Reshaping a minibinder for a colicin D immunity domain

The starting design is a 77-residue minibinder that rests its first and third helices against a colicin D immunity protein domain-containing protein from Opitutus sp. ER46. All structures and binding outcomes here are computer predictions, not measurements.

Target sequence: MSRPLGILEEGKMKKIHKDCIKKYIELIGQYDSGDIDASAFEVLYIRKFKRESIDLPKDVFEELDRLFGDVDAYSPDDRDRVIGSIDEGALRMSAKRTLSALRLVCGIT

Starting binder: MSKRLLEKFLEIAEARVKAIGLDIPEVKKGLEENREVIETSDERIEEEIFWPEPDLHRKVKQYAILEKRRRRELGLQ

Structure prediction before any mutation:
């Protein structure tokens, strides 16, 4: 079976897409490492994703879009969790998943 | 945001409205408008285009949180 078109081969991606993805890797990585907290990550990620003007490859967009949904669903206080909310543990796992996927896409020189 | 994610946001918002018994005409109108956007839109949807306010699903979330707090303070479920 052939690979889905949206899964990019390493080293074949346009420079403009790589440069854009590297900025997401930087931001998500800051959260993953603890350099910024969940509150800062929420504000910065939502703003960055909502303002994205580059037409990214479909598989990359889907990863960023899924993380956007989880960032939006995050509730910092367990007492305020409602239908569809996630806690920080789930947010960290989701961010780490996206970070790994993006690094794989861009980790090929 | 993807059409799939907007559909998910609408499903969640509708579930929250039902769970708290929310009866605000602005919310009902906003949910209807987003249903129409889904039916006519491509895969990517900008938030500013489809909401009368930038963040209807987040506003519904806040209403649900406030109702949960109210019920907790009153000892309700």
């Amino acid at each position: 079976m052939s690979r889905p078109l949206g899964i990019l081969e390493e080293g074949k991606m346009k420079k403009i897409h790589k440069d854009c993805i590297k900025k997401y890797i930087e931001l998500i990585g800051q959260y993953d490492s603890g350099d910024i907290d969940a509150s800062a990550f929420e504000v910065l990620y939502i703003r960055k994703f909502k303002r994205e003007s580059i037409d990214l490859p479909k598989d990359v967009f889907e990863e960023l879009d899924r993380l956007f949904g989880d960032v939006d669903a995050y509730s910092p206080d367990d007492r305020d969790r409602v239908i569809g909310s996630i806690d920080e543990g789930a947010l960290r796992m989701s961010a780490k998943r996206t970070l790994s996927a993006l690094r794989l896409v861009c980790g090929i020189t | 945001m993807s059409k799939r994610l907007l559909e998910k946001f609408l499903e969640i918002a509708e579930a929250r409205v039902k769970a708290i018994g929310l009866d605000i005409p602005e919310v009902k109108k906003g949910l209807e408008e987003n249903r129409e956007v889904i039916e006519t839109s491509d895969e990517r949807i900008e938030e500013e285009i489809f909401w009368p306010e930038p963040d209807l699903h987040r506003k519904v979330k806040q209403y649900a949180i406030l109702e949960k707090r109210r019920r907790r303070e009153l000892g309700l479920q």

The binder's first helix lies across target D65, F68, G69 and I83. Its third helix presents lysines and arginines to target E42, D72 and the loop around D80. Each variant is compared with the baseline, the best design so far. Changes always refer to the binder.

Q: What do L5N, E43Y and K61R do? L5 packs on target D65, F68 and G69, E43 pairs with target K58, and K61 hydrogen-bonds to the backbone of target D72 and Y74.

A: Predicted affinity decreases sharply. No reliable pose emerges, and the blame could lie with any of these changes.

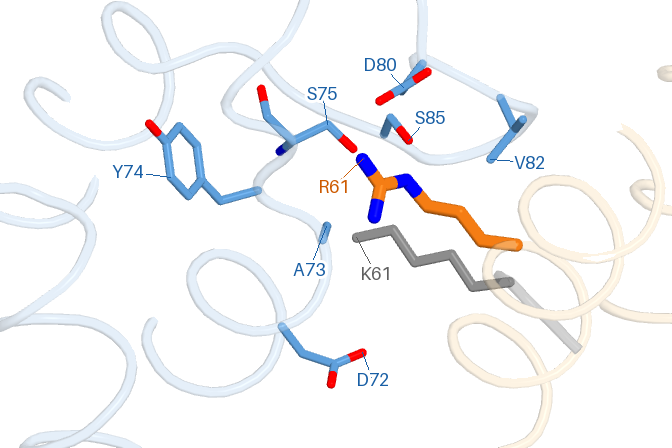
K61R near target D72 and Y74, with the old side chain gray, the new one orange and target residues blue. Only one of the repeated predictions is pictured each time, with dashes for its possible hydrogen bonds; only those that persist from model to model count as bonds in the text.

Q: How about S2P, R58H and K61E? S2 hydrogen-bonds to target D65, R58 forms salt bridges with target E42 and D72, and K61 holds target backbone.

A: The variant is predicted to bind much worse, with no dependable placement. Proline cannot donate hydrogen bonds, and the other changes remove positive charge facing an acidic surface, so each is suspect.

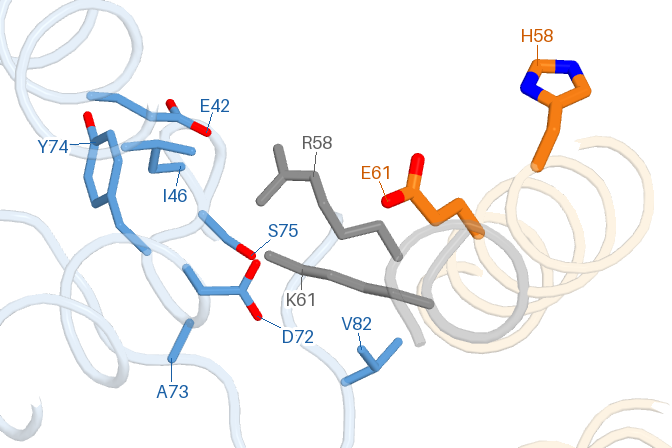
K61E and R58H beside target E42, D72 and Y74.

Q: What if R58H comes with E47R and R69Y? Besides R58's salt bridges, this involves R69's bridge to target D80. E47 has no steady partner.

A: This is predicted to be very harmful. The pose is uncertain, plausibly because histidine and tyrosine replace arginine poorly opposite acids.

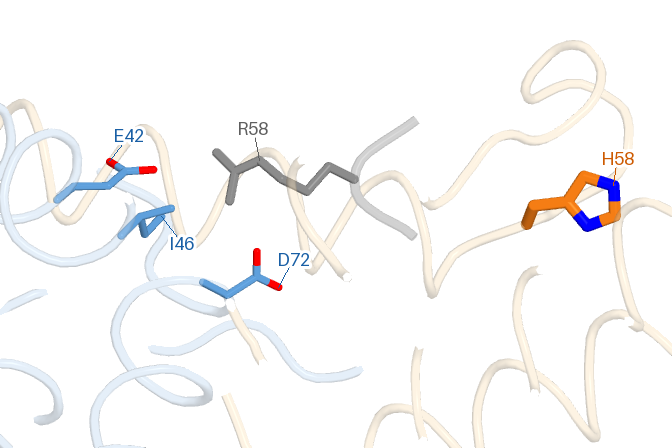
R58H with target E42, I46 and D72.

Q: What happens with A64V and R72E? A64 sits against target V82, and R72 hydrogen-bonds to the backbone of target R79.

A: Predicted affinity decreases, and the binder cannot be placed with confidence. Valine may crowd the loop, or glutamate may be repelled by target D80.

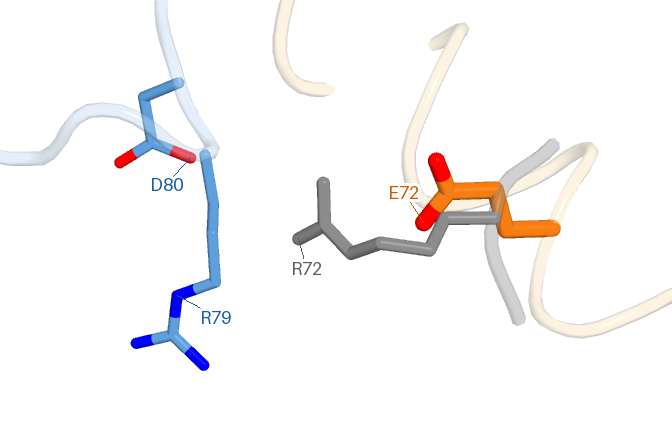
R72E near target R79 and D80.

Q: What does K68L do alone? K68, in the third helix, hydrogen-bonds to the backbone of target R81.

A: It is predicted to be harmful, leaving the pose unresolved. Leucine's side chain cannot make that bond, which suggests the loop favors lysine's charged tip.

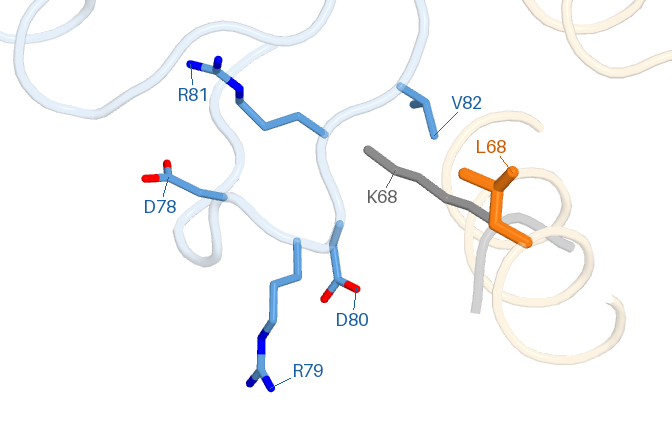
K68L against the target loop from D78 to V82.

Q: And E46D with E48K? Both sit near the start of the third helix, without steady target contacts.

A: The pair is predicted to bind worse. Neither new residue finds a partner, while binder I65 loses its packing on target V82, so the effect seems indirect.

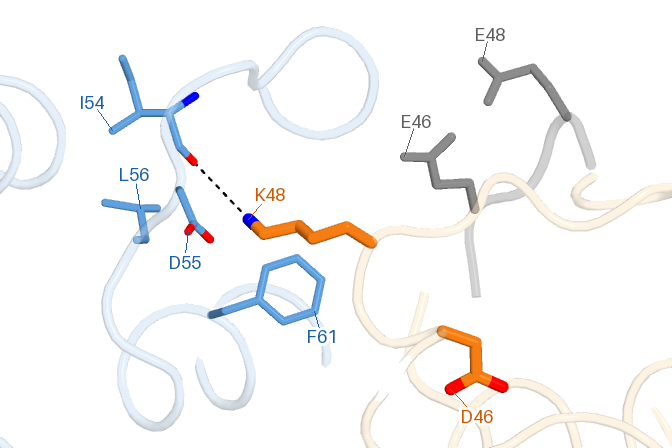
E48K and E46D with target D55, L56 and F61.

Q: What about E43Q? This loop glutamate bridges to target K58 but also sits close to the like charge of target E62.

A: Predicted affinity increases, and the variant becomes the baseline. Q43 makes no steady contact, while binder W51 now packs on target F68. That packing, or relief from repulsion in this pose, may outweigh the lost bridge.

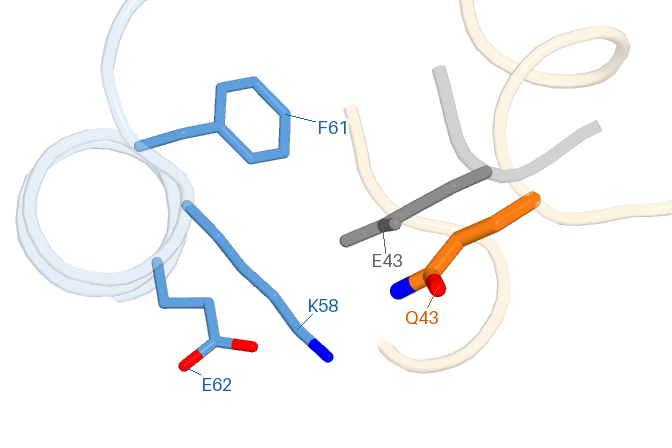
E43Q near target K58, F61 and E62.

Q: How does P54W fare? P54 lies early in the third helix and has no lasting target contact.

A: The change is predicted to be very harmful. There is no trustworthy pose, and thus no contacts to explain why.

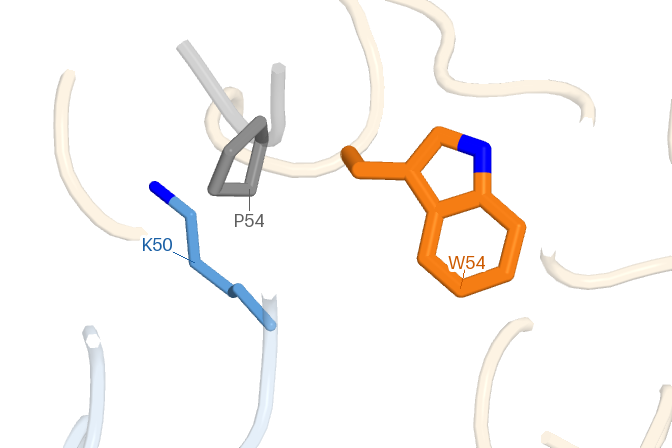
P54W near target K50.

Q: What do L5I, F9W and I12N do to the first helix? L5 covers target D65, F68 and G69, F9 covers target F68, G69 and D72, and I12 touches target G84.

A: Predicted affinity falls steeply, and no convincing pose remains. Altering branching, bulk and polarity together may spoil the close fit over the target's glycines.

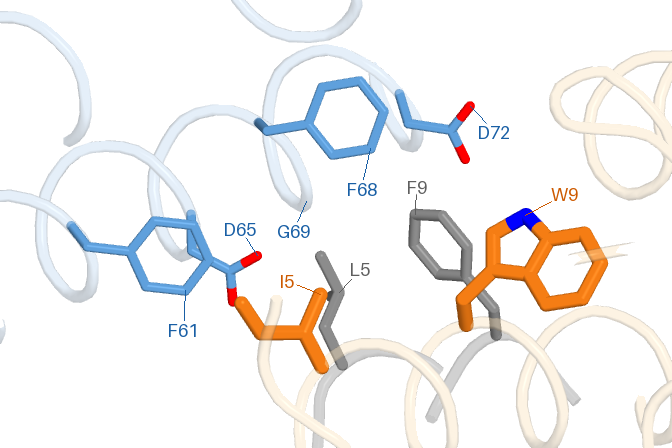
F9W and L5I over target D65, F68, G69 and D72.

Q: What if K61E is paired with R69V? K61 bonds to the backbone of target D72 and Y74, and R69 pairs with target D80.

A: The variant is predicted to bind much worse and has no reliable pose. Stripping positive charge from this face is again a likely cause.

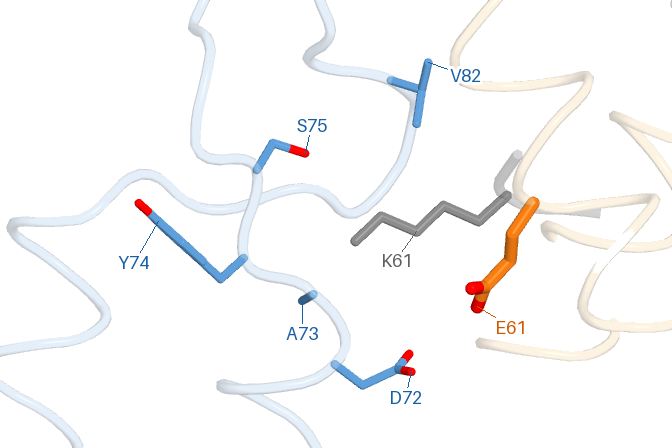
K61E beside target D72, A73 and Y74.

Q: How do M1G, E53L and P54W work together? M1 grazes target F49, F61, D65 and F68, while E53 and P54 lack steady contacts.

A: Predicted affinity increases greatly, giving a new baseline. W54 packs on target I46 and F68 and hydrogen-bonds to target D72, using both its broad ring and its NH group. Binder F50 also reaches target F68. G1 only brushes the target, and L53 has no partner. Since P54W alone fared badly, it apparently needs one or both companions, perhaps to clear space or adjust the helix.

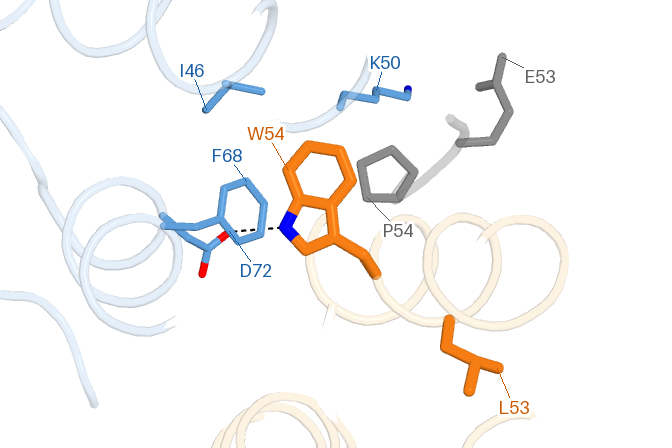
P54W and E53L with target I46, K50, F68 and D72.

Q: What about W54K with K68Q? W54 contacts target I46, F68 and D72, while K68 packs on target R79 and bonds to the backbone of target R81.

A: Together they are predicted to be very harmful, and the pose becomes uncertain. Losing either the ring or K68's charge could be responsible.

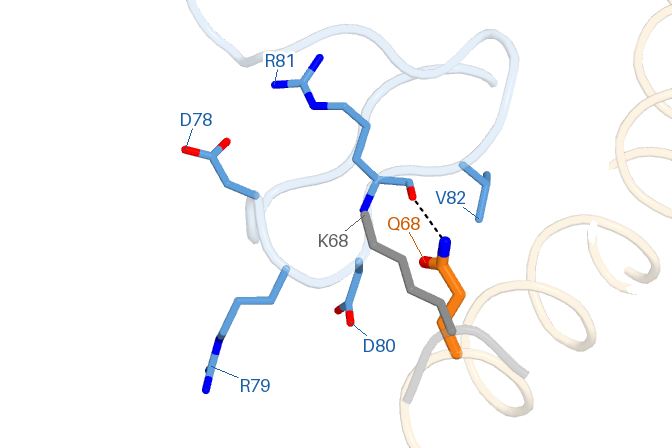
K68Q against target R79, D80 and R81.

Q: What does L5Y do? The leucine rests on target D65, F68 and G69.

A: It is predicted to bind much worse. Y5 packs on target D65, R66 and G69 but misses F68, and binder S2 loses its backbone bond to target D65. The larger ring probably displaces the start of the helix.

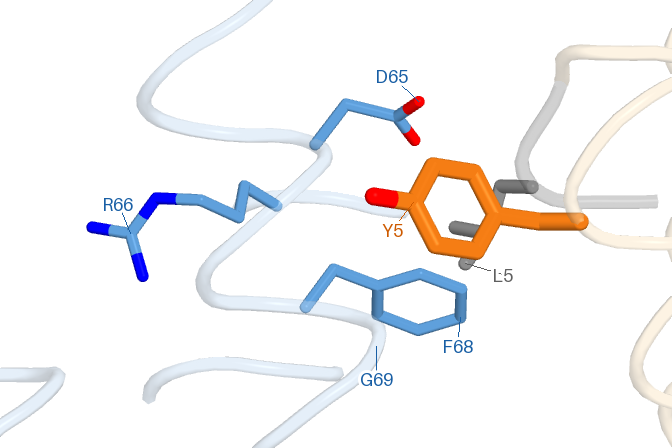
L5Y among target D65, R66, F68 and G69.

Q: And Q43E with E46D? Neither loop residue has a steady target contact in the baseline.

A: The pair is predicted to be helpful and is carried forward. E43 and D46 also lack partners, so restoring glutamate does not restore its old bridge. Binder K61 regains a backbone bond to target Y74, lost when W54 arrived, while F9 leaves target F68. The contacts do not clearly explain the gain.

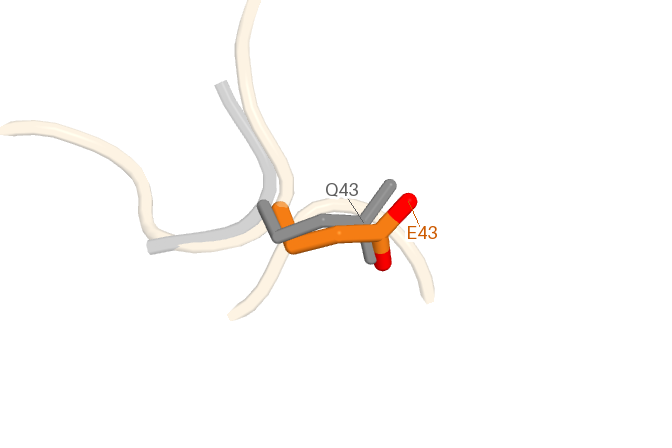
Q43E, with no target residue close enough to be drawn.

Q: What happens with L5N and R72E? L5 packs on target D65, F68 and G69, while R72 bonds to target R79's backbone and bridges to target D80.

A: This is predicted to be harmless, with about the same affinity, and the baseline stays. N5 hydrogen-bonds to target D65, E72 only skims target R79, and binder K8 and K68 gain bonds to target backbone. These may offset the losses. Both changes appeared earlier in poorer variants, so context seems to matter.

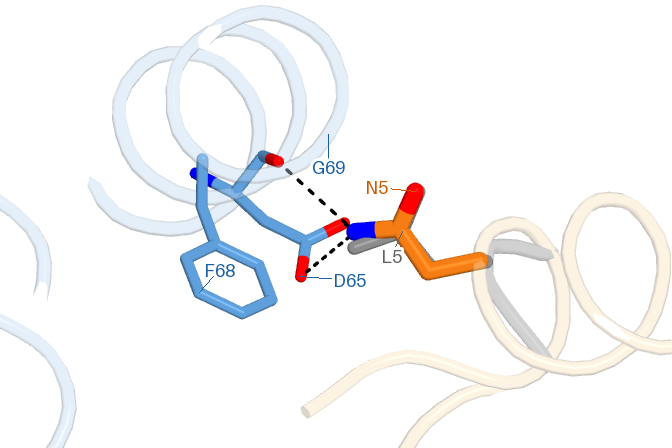
L5N beside target D65, F68 and G69.

Q: How about F50L? F50, in the third helix, packs on target F68.

A: Predicted affinity drops sharply. L50 makes no steady contact, and although binder F9 returns to target F68, L5 slips off target G69. Leucine probably lacks the reach and flat face that suit phenylalanine here.

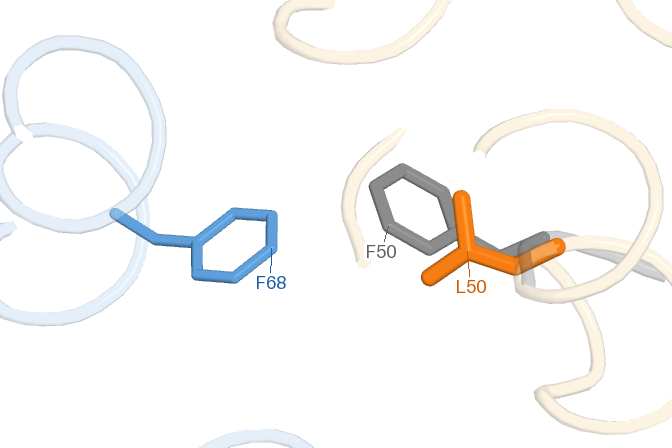
F50L near target F68.

Q: What do G1R and W54Y do? G1 brushes target F61 and D65, while W54 packs on target I46 and F68 and bonds to target D72.

A: The variant is predicted to bind worse. R1 engages target F49, and Y54 keeps target F68 and the D72 bond but misses I46. Binder F50 also leaves target F68. Either change could be disturbing the aromatic cluster.

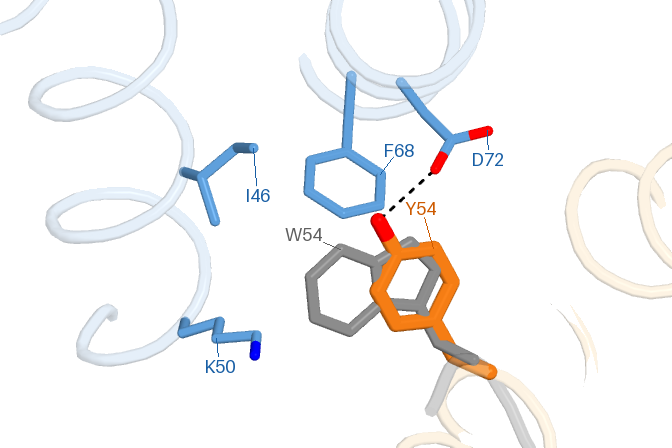
W54Y with target I46, F68 and D72.

Q: What about F50W, W51R and D55E? F50 packs on target F68, W51 lies against target F49, K50 and F68, and D55 has no steady partner.

A: Predicted affinity decreases. W50 packs on target K50 instead of F68, R51 puts positive charge near that lysine, and E55 finds no partner. Lost packing and repulsion are both plausible causes.

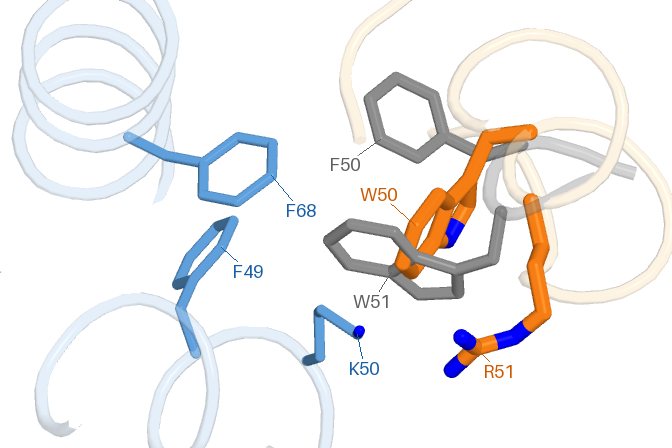
W51R and F50W with target F49, K50 and F68.

The best design overall carries M1G, E46D, E53L and P54W, with position 43 back to glutamate. It is predicted to bind much better than the start, with a confidently modelled interface.

Final binder: GSKRLLEKFLEIAEARVKAIGLDIPEVKKGLEENREVIETSDERIDEEIFWPLWDLHRKVKQYAILEKRRRRELGLQ

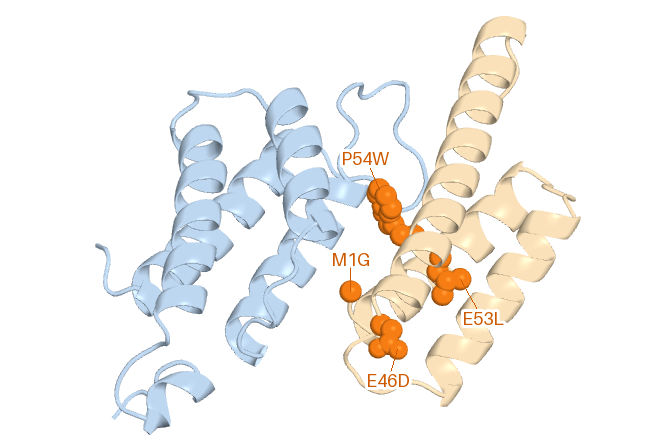
The final complex, with the target pale blue, the binder pale orange and side chains that differ from the start as orange spheres.

The predictions favor an aromatic cluster around target F68: phenylalanine at binder position 50 and tryptophans at 51 and 54, with W54 also reaching target I46 and D72. That tryptophan is favored only alongside M1G and E53L in these variants. Position 5 suits a modest side chain such as leucine, next to S2's hydrogen bonds to target D65.

They also favor keeping binder R58, K61, K68 and R69 positive, facing target E42, D72, D80 and nearby backbone, though only K68 is changed on its own. Position 72 appears more forgiving. The predictions argue against tyrosine at 5, leucine at 50 or 68, and combinations that drain positive charge from this face or place it beside target K50.